# Fitting an antibody to an exposed hydrophobic patch

How can a binder cover protruding greasy side chains without crowding them, while satisfying the polar backbone nearby? That is the problem at this site on a putative polyhydroxyalkanoate system protein from Gammaproteobacteria, where phenylalanines and methionine lie beside glycine-containing loops.

Target sequence: MSEINITYPLECHIDHSKQTLQTMLNALRDKYAIQHEFVTETECRLSGSGVTGNLLIKDDGIEIYAKLGFFMIPFKSVIENEINNKLDECFDT

Starting antibody Fv: VH: EVQLVQSGAEVKKPGESLKISCKGSGYDFIKDYIGWVRQMPGKGLEWMGIILISFSLIRYSPSFQGQVTISADKSISTAYLQWSSLKASDTAMYYCARATDEYFGADFWGQGTLVTVSS VL: DIVMTQSPDSLAVSLGERATINCKSSQSVFHKDYNKEVLAWYQQKPGQPPKLLIYWGSNRASGVPDRFSGSGSGTDFTLTISSLQAEDVAVYYCQQTIYMPDTFGQGTKVEIK

In silico complex, binder last:
Amino acid sequence: MSEINITYPLECHIDHSKQTLQTMLNALRDKYAIQHEFVTETECRLSGSGVTGNLLIKDDGIEIYAKLGFFMIPFKSVIENEINNKLDECFDT
Amino acid sequence: EVQLVQSGAEVKKPGESLKISCKGSGYDFIKDYIGWVRQMPGKGLEWMGIILISFSLIRYSPSFQGQVTISADKSISTAYLQWSSLKASDTAMYYCARATDEYFGADFWGQGTLVTVSS
Amino acid sequence: DIVMTQSPDSLAVSLGERATINCKSSQSVFHKDYNKEVLAWYQQKPGQPPKLLIYWGSNRASGVPDRFSGSGSGTDFTLTISSLQAEDVAVYYCQQTIYMPDTFGQGTKVEIK
Repeated sequence: MSEINITYPLECHIDHSKQTLQTMLNALRDKYAIQHEFVTETECRLSGSGVTGNLLIKDDGIEIYAKLGFFMIPFKSVIENEINNKLDECFDT
Repeated sequence: EVQLVQSGAEVKKPGESLKISCKGSGYDFIKDYIGWVRQMPGKGLEWMGIILISFSLIRYSPSFQGQVTISADKSISTAYLQWSSLKASDTAMYYCARATDEYFGADFWGQGTLVTVSS
Repeated sequence: DIVMTQSPDSLAVSLGERATINCKSSQSVFHKDYNKEVLAWYQQKPGQPPKLLIYWGSNRASGVPDRFSGSGSGTDFTLTISSLQAEDVAVYYCQQTIYMPDTFGQGTKVEIK
């Protein structure tokens, strides 16, 4: 099964990271129709066009785990690059 | 209810350009795929390509790569199929269809756009 | 490319009788991760767009009468119309969507005998 697994290192506080991530998640919803729902203060479920996944906020960074639907599999690398680009944009790296 | 409404029939000459449309309603257009299918007169169905609307990612069948352009305008829930220079062999019925990861197939189809290209 | 071969090319069946259409793929259409046969059947009546009948090899789409059923696995699939009705006169297509490019069978025309 084609899966995306990203570990994005950050030197940040969980509370600050959640606020920054909320802004990023809203942008992803508006641009890509990727819906989000925080199930805990540190875990966010993601769903959208051929993708489902989780985002975890940790003290030392962010982990994103996503499963790709069948139609999305050929686009795996493009999607990984876009996620990293959005993280870079939101966290100024 | 889900609807896909395509633009009207076209009669064109070889060398002319054409852009036909497929407007979706009754569902979240951005979440799904739009595929394009050609049916030449008296022939079967041929998959041309597919666009993932949310990311604007496009995959073409090798037979159609470089022959047509697939695109979409998210703001008006519309997908497009376009030729820069039509050939007589482009005479066919063109369908758009919604595809989802849930079925791995096309569950709703537009009414079709007949394109006639003759000298 | 995966070649989808239907048989027969045309079929004449009396009203109320069983119609059987076969579809053979050049490679397995089974997706291990989803545990599904990624095969669909479409009906196209004269002058109309195709309509999805069966997905995942055997699941009827919404609104499809019970007389339509799909079966098979791997490379060999069957669409069965248990009791043919007048409105079932159409061309039937199988389609695989597991491998790019997606491919259709050549179609099977069903007529009333």

All structures and binding changes here are predictions, not measurements. Numbering runs sequentially along each chain, rather than by an antibody scheme. Binder residues carry VH or VL; residues without either belong to the target. Each variant is built on and compared with the incumbent, the best design so far.

## 1. CDR-L1

What does VL D33F do to affinity?

It lowers predicted affinity. VL Asp33 rests against Met1 and hydrogen-bonds to its backbone, a bond phenylalanine's side chain cannot make. That may matter, but the variant yields no reliable bound structure to check.

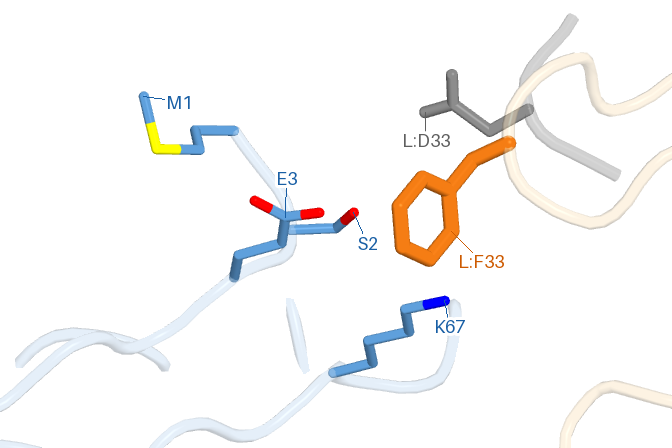
VL D33F near Met1 and Ser2, with the old side chain gray, the new one orange and target residues blue. These views use one predicted model apiece and draw its polar contacts as dashes; the discussion ignores those that don't recur across predictions.

## 2. CDR-H2 and CDR-L3

Is VH L52F/VL I98Y positive, negative or null for affinity?

Negative, by prediction. VH Leu52 lies against Met72, and VL Ile98 against Phe70. Rigid rings may fit poorly where these aliphatic side chains sit, though the resulting pose is too uncertain to blame either.

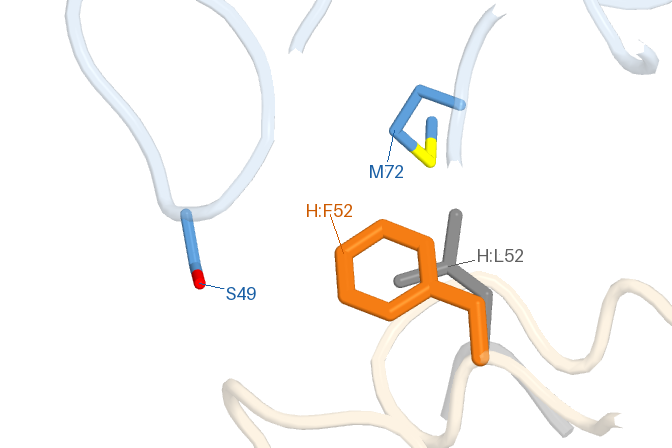
VH L52F near Ser49 and Met72.

## 3. CDR-H1

Does VH Y33N undermine what the incumbent does well?

No, it improves predicted binding and becomes the incumbent. VH Tyr33 presses on Phe71, which asparagine only grazes. Meanwhile VH Leu52 reaches Phe75, and VL Val38 and VL Thr97 meet Phe70, although VH Ile30 loses Ala33 and VL Ile98 loses Phe70. The smaller residue may let the target's rings settle better.

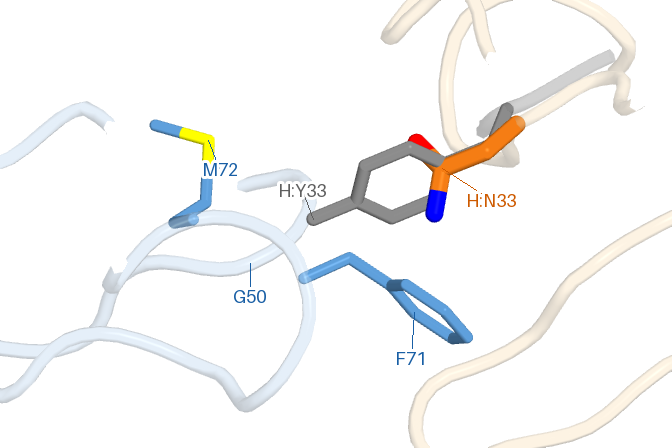
VH Y33N near Phe71 and Met72.

## 4. CDR-H3 and CDR-L3

Does VH A99S/VL T97Y cost any binding?

Yes, predicted binding falls sharply. VH Ala99 touches Phe71, and VL Thr97 touches Phe70. A hydroxyl beside one ring or extra bulk beside the other could be responsible; no dependable pose emerges to tell.

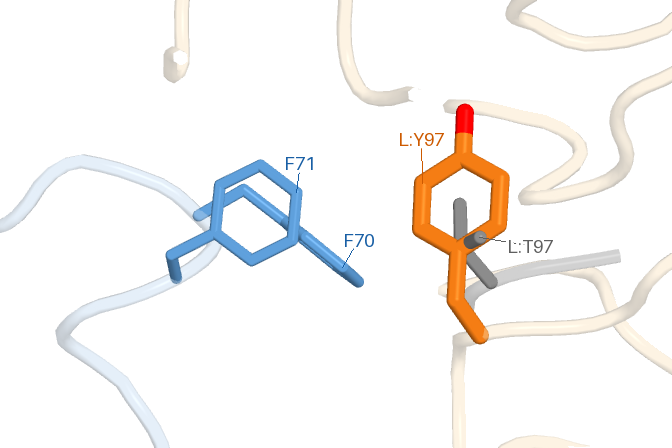
VL T97Y near Phe70 and Phe71.

## 5. CDR-H2 and CDR-H3

What would you expect from VH S54R/F104I?

Much weaker predicted binding. VH Ser54 skims Lys31, Tyr32 and Ser49, while VH Phe104 meets Phe70. Long, charged arginine or branched isoleucine may be hard to accommodate, but the model cannot place this variant with confidence.

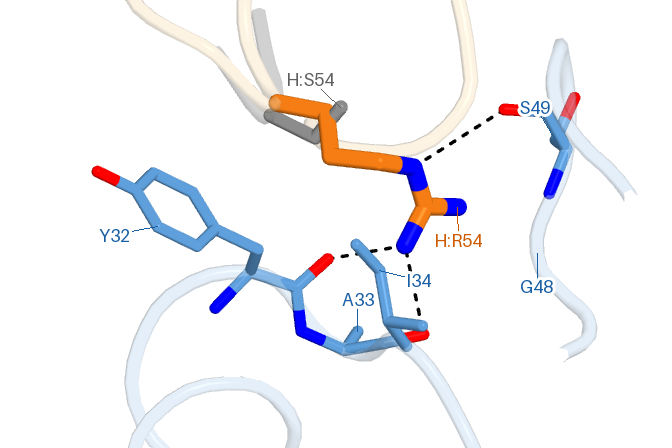
VH S54R near Tyr32 and Ser49.

## 6. CDR-H1 and CDR-H2

Should VH D32Y/R59S leave binding intact or change it?

The predicted change is for the worse. VH Asp32 hardly reaches Ser49, whereas VH Arg59 lies along Pro74 and Phe75. Serine is probably too short to replace that cover, though an uncertain pose leaves the cause open.

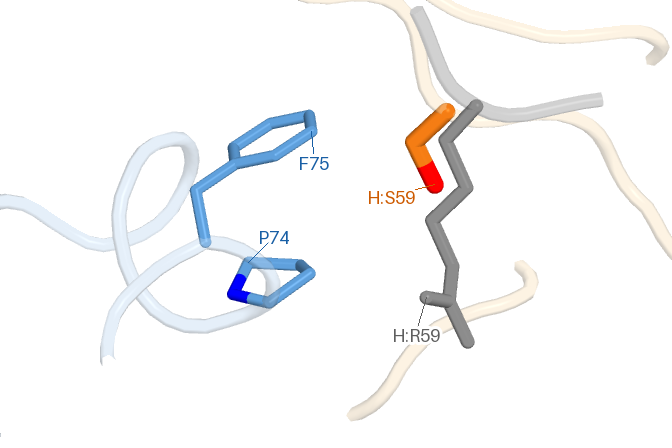
VH R59S near Pro74 and Phe75.

## 7. CDR-H3 and CDR-L3

What does VH F104A/VL T97L do to affinity?

It raises predicted affinity, and both edits are carried forward. Both positions touch Phe70 before and after. Shrinking one neighbor while making the other larger and greasier may shape a better pocket, but neither edit is tested alone.

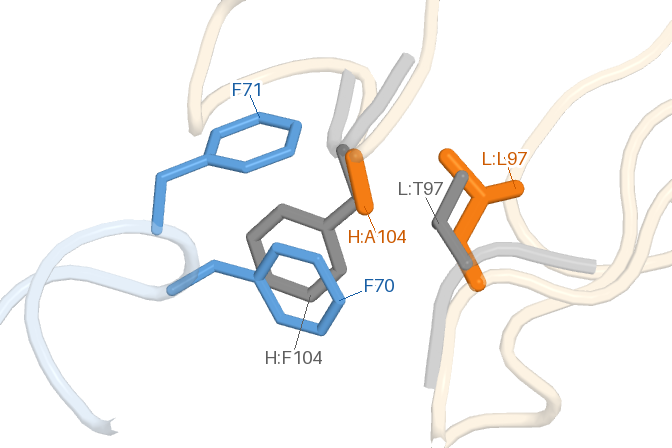
VH F104A/VL T97L near Phe70 and Phe71.

## 8. CDR-H1

Would you rate VH I30T positive, negative or null?

Null, by prediction, so the incumbent stays. Isoleucine and threonine alike only brush Ser49, suggesting that added polarity matters little at this edge.

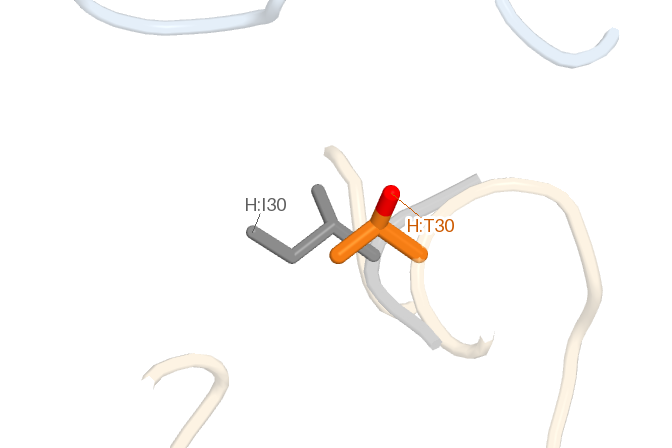
VH I30T, with no target residue close enough to draw.

## 9. CDR-H2

Does VH F55W undermine the incumbent?

No, predicted binding keeps pace, though the edit is not kept. VH Phe55 covers Tyr32, Ile34 and Met72. Tryptophan trades Ile34 for Ile79 and hydrogen-bonds to the Ser49 backbone, while VH Ser54 also bonds to Ser49. The new contacts apparently bring no net advantage.

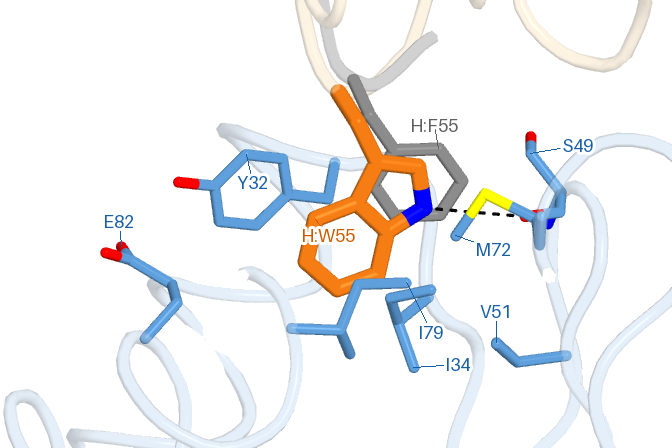
VH F55W among Tyr32, Ile34, Ser49, Met72 and Ile79.

## 10. CDR-H2 and CDR-L1

Does VH L52S/VL V38A cost any binding?

Yes, the model predicts a loss. VH Leu52 spans Phe71, Met72 and Phe75; serine retains only Met72. VL position 38 still touches Phe70 as alanine. VH Phe55 gains Val51 and VH Leu57 gains Val78, but these seem not to repay the thinner central packing.

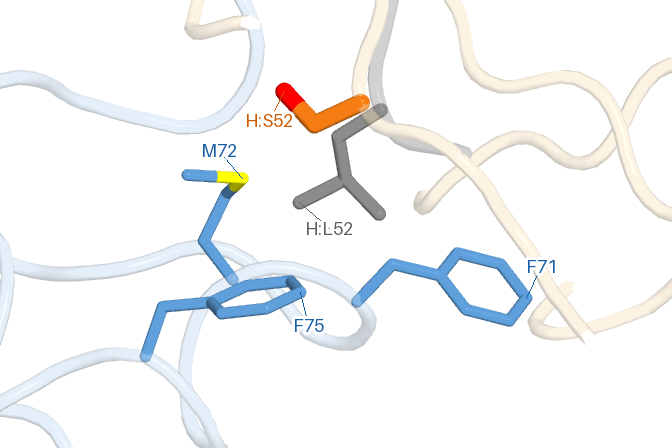
VH L52S near Phe71, Met72 and Phe75.

## 11. CDR-H2 and CDR-H3

What would you expect VH F55I/A104G to do?

Weaken predicted binding greatly. Isoleucine keeps Tyr32 and Met72 but loses Ile34. Glycine, lacking alanine's methyl, only grazes Phe70 and Phe71. Framework residue VH Lys74 also loses its hydrogen bond to the Lys31 backbone. Reduced packing at either position, or a looser CDR-H3, could contribute.

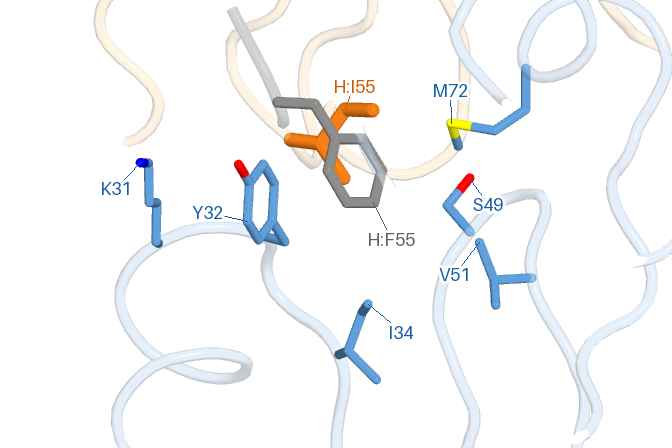
VH F55I near Tyr32, Ile34 and Met72.

## 12. CDR-H1 and CDR-H2

Should VH N33Y/L52W leave binding intact or change it?

Predicted binding becomes far worse. Tyrosine contacts Phe71 and Met72, where asparagine merely brushes Phe71. Tryptophan keeps Met72, reaches Ile79 and hydrogen-bonds to Ser49, but gives up Phe71 and Phe75. VH Phe55 loses Met72 too. Together, the large rings may disrupt a well-fitted center.

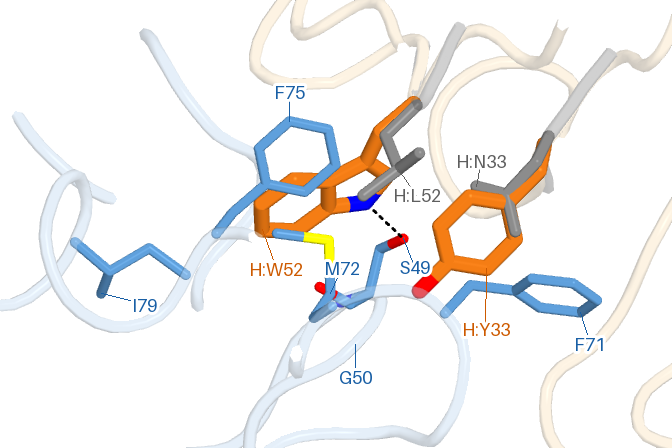
VH N33Y/L52W near Ser49, Phe71, Met72 and Phe75.

## 13. CDR-L1 and CDR-L3

What does VL Y34F/D102Y do to affinity?

Predicted affinity rises, making this the incumbent. VL Phe34 preserves tyrosine's packing with Phe70 and Ile73 but drops its hydrogen bond to the Phe70 backbone. VL Asp102 has no stable target contact, whereas tyrosine there meets Phe71. VH Arg59 loses Pro74. Replacing a charge with a ring near Phe71 plausibly helps, though the credit belongs to the pair.

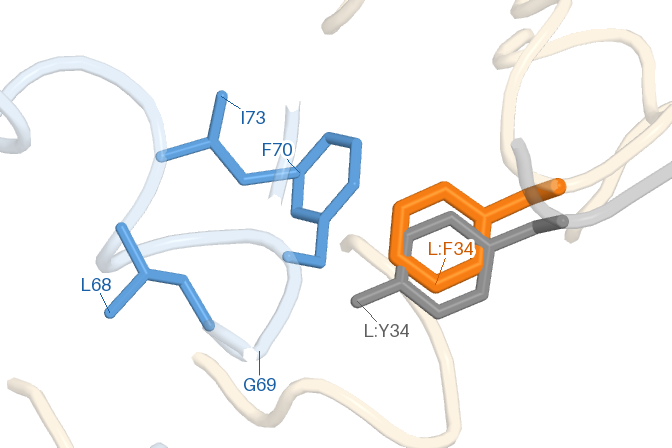
VL Y34F near Phe70 and Ile73.

## 14. CDR-H2 and CDR-L1

Is VH I58V/VL D33F positive, negative or null?

Negative, as modeled. VH position 58 barely reaches Phe75 either way. VL Asp33 skims Met1 and Ser2, and phenylalanine only Ser2. Such faint contacts explain little, though the result agrees with the first variant, which isolates VL D33F.

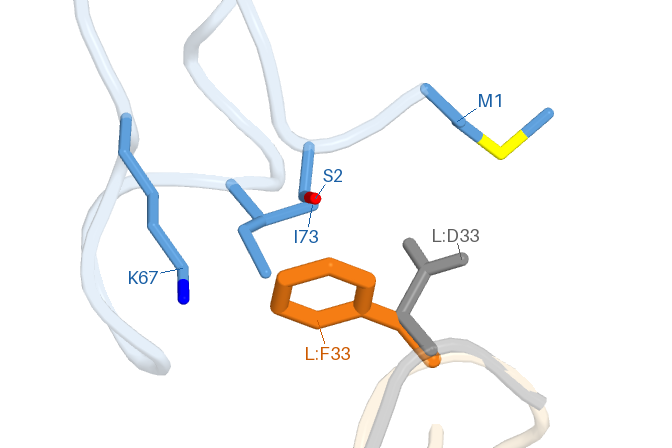
VL D33F near Met1 and Ser2.

## 15. CDR-H1

Does VH N33Y undermine the incumbent?

Yes, predicted binding weakens. Tyrosine replaces a glancing touch on Phe71 with packing against Phe71 and Met72, and VH Leu57 gains Val78. Added contact therefore does not explain the outcome. As in the third variant, asparagine is favored, perhaps because the ring crowds this spot.

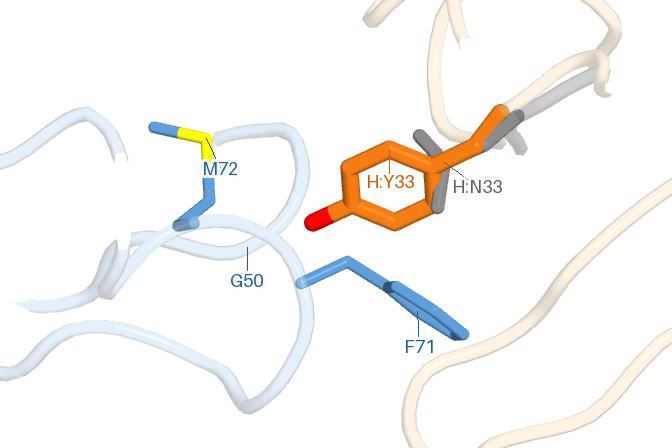
VH N33Y near Phe71 and Met72.

## 16. CDR-H1 and CDR-L3

Does VH I30T/VL M100I cost any binding?

No, predicted binding improves, and both edits are kept. VH position 30 still only brushes Ser49, VL position 100 still meets Pro74, and VL Asp33 gains packing with Ser2. VH I30T alone was neutral on an earlier incumbent, hinting that the less flexible isoleucine against Pro74 is what helps.

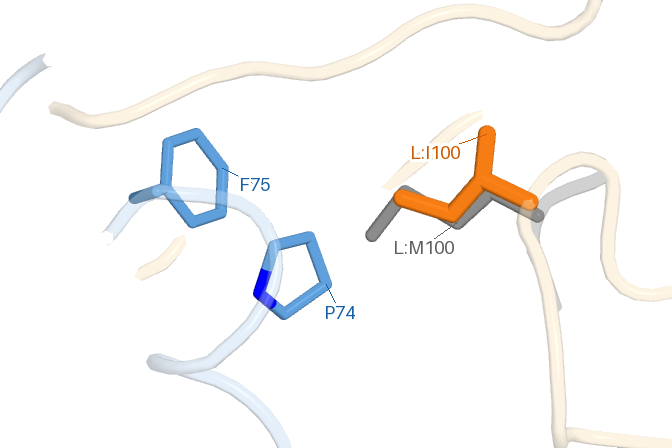
VL M100I near Pro74 and Phe75.

## 17. CDR-H2

What would you expect from VH L52S/I58T?

A large drop in predicted binding. Serine keeps Met72 and Phe75 but loses Phe71; VH position 58 remains marginal to Phe75. VH Ser54 loses its bond to the Tyr32 backbone, VH Phe55 loses Ser49, and VL Asp33 loses packing with Ser2. New contacts with Ser49, Val51 and Val78 apparently cannot compensate. Making both positions polar may unseat the loop.

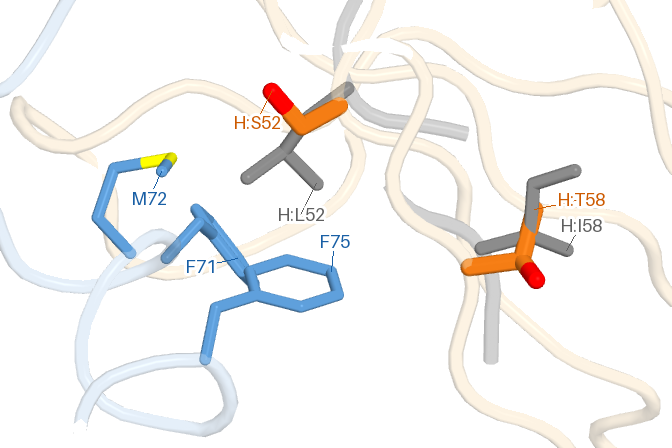
VH L52S/I58T near Phe71, Met72 and Phe75.

## What does this target want from a binder?

The best design is variant 16, carrying VH I30T/Y33N/F104A and VL Y34F/T97L/M100I/D102Y. It has a confidently modeled interface and is predicted to bind far better than the start.

Final sequence: VH: EVQLVQSGAEVKKPGESLKISCKGSGYDFTKDNIGWVRQMPGKGLEWMGIILISFSLIRYSPSFQGQVTISADKSISTAYLQWSSLKASDTAMYYCARATDEYAGADFWGQGTLVTVSS VL: DIVMTQSPDSLAVSLGERATINCKSSQSVFHKDFNKEVLAWYQQKPGQPPKLLIYWGSNRASGVPDRFSGSGSGTDFTLTISSLQAEDVAVYYCQQLIYIPYTFGQGTKVEIK

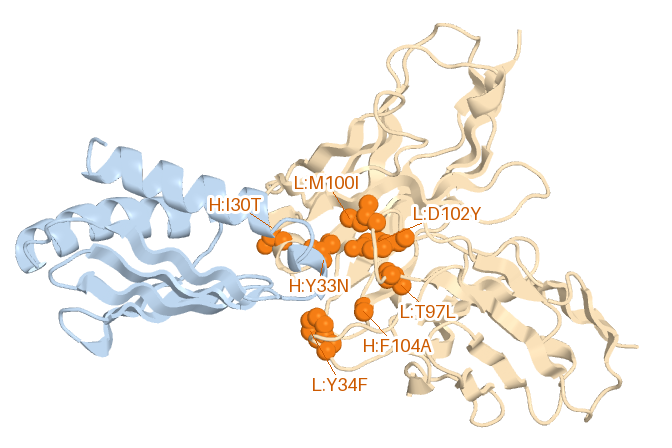
The final complex, with the target pale blue, the binder pale orange and side chains that differ from the start as orange spheres.

The predictions favor a fitted, largely nonpolar enclosure for Phe70 and Phe71. Phe70 is surrounded by small VH Ala104, aliphatic VL Val38 and VL Leu97, and the rings of VL His31, VL Phe34 and VL Trp56. Phe71 meets VH Ile50, VH Ala99, VL Leu97 and VL Tyr102, with compact asparagine preferred to tyrosine at VH position 33.

Alongside, the favored design has mid-sized VH Leu52 bridging Phe71, Met72 and Phe75, and an aromatic at VH position 55 over Tyr32 and Met72. VH Leu57 and VH Arg59 cover Phe75, and VL Ile100 covers Pro74. Polar VH Ser54, VH Lys74, VH Asp101 and VL Asp33 hydrogen-bond to the target's backbone.

The clearest edits to avoid are tyrosine at VH position 33 and phenylalanine at VL position 33. Serine or aromatics at VH position 52, and VH F55I/A104G, also look unfavorable, though that evidence comes only from paired edits. Throughout, the predictions favor side chains sized to the space over simply adding contacts.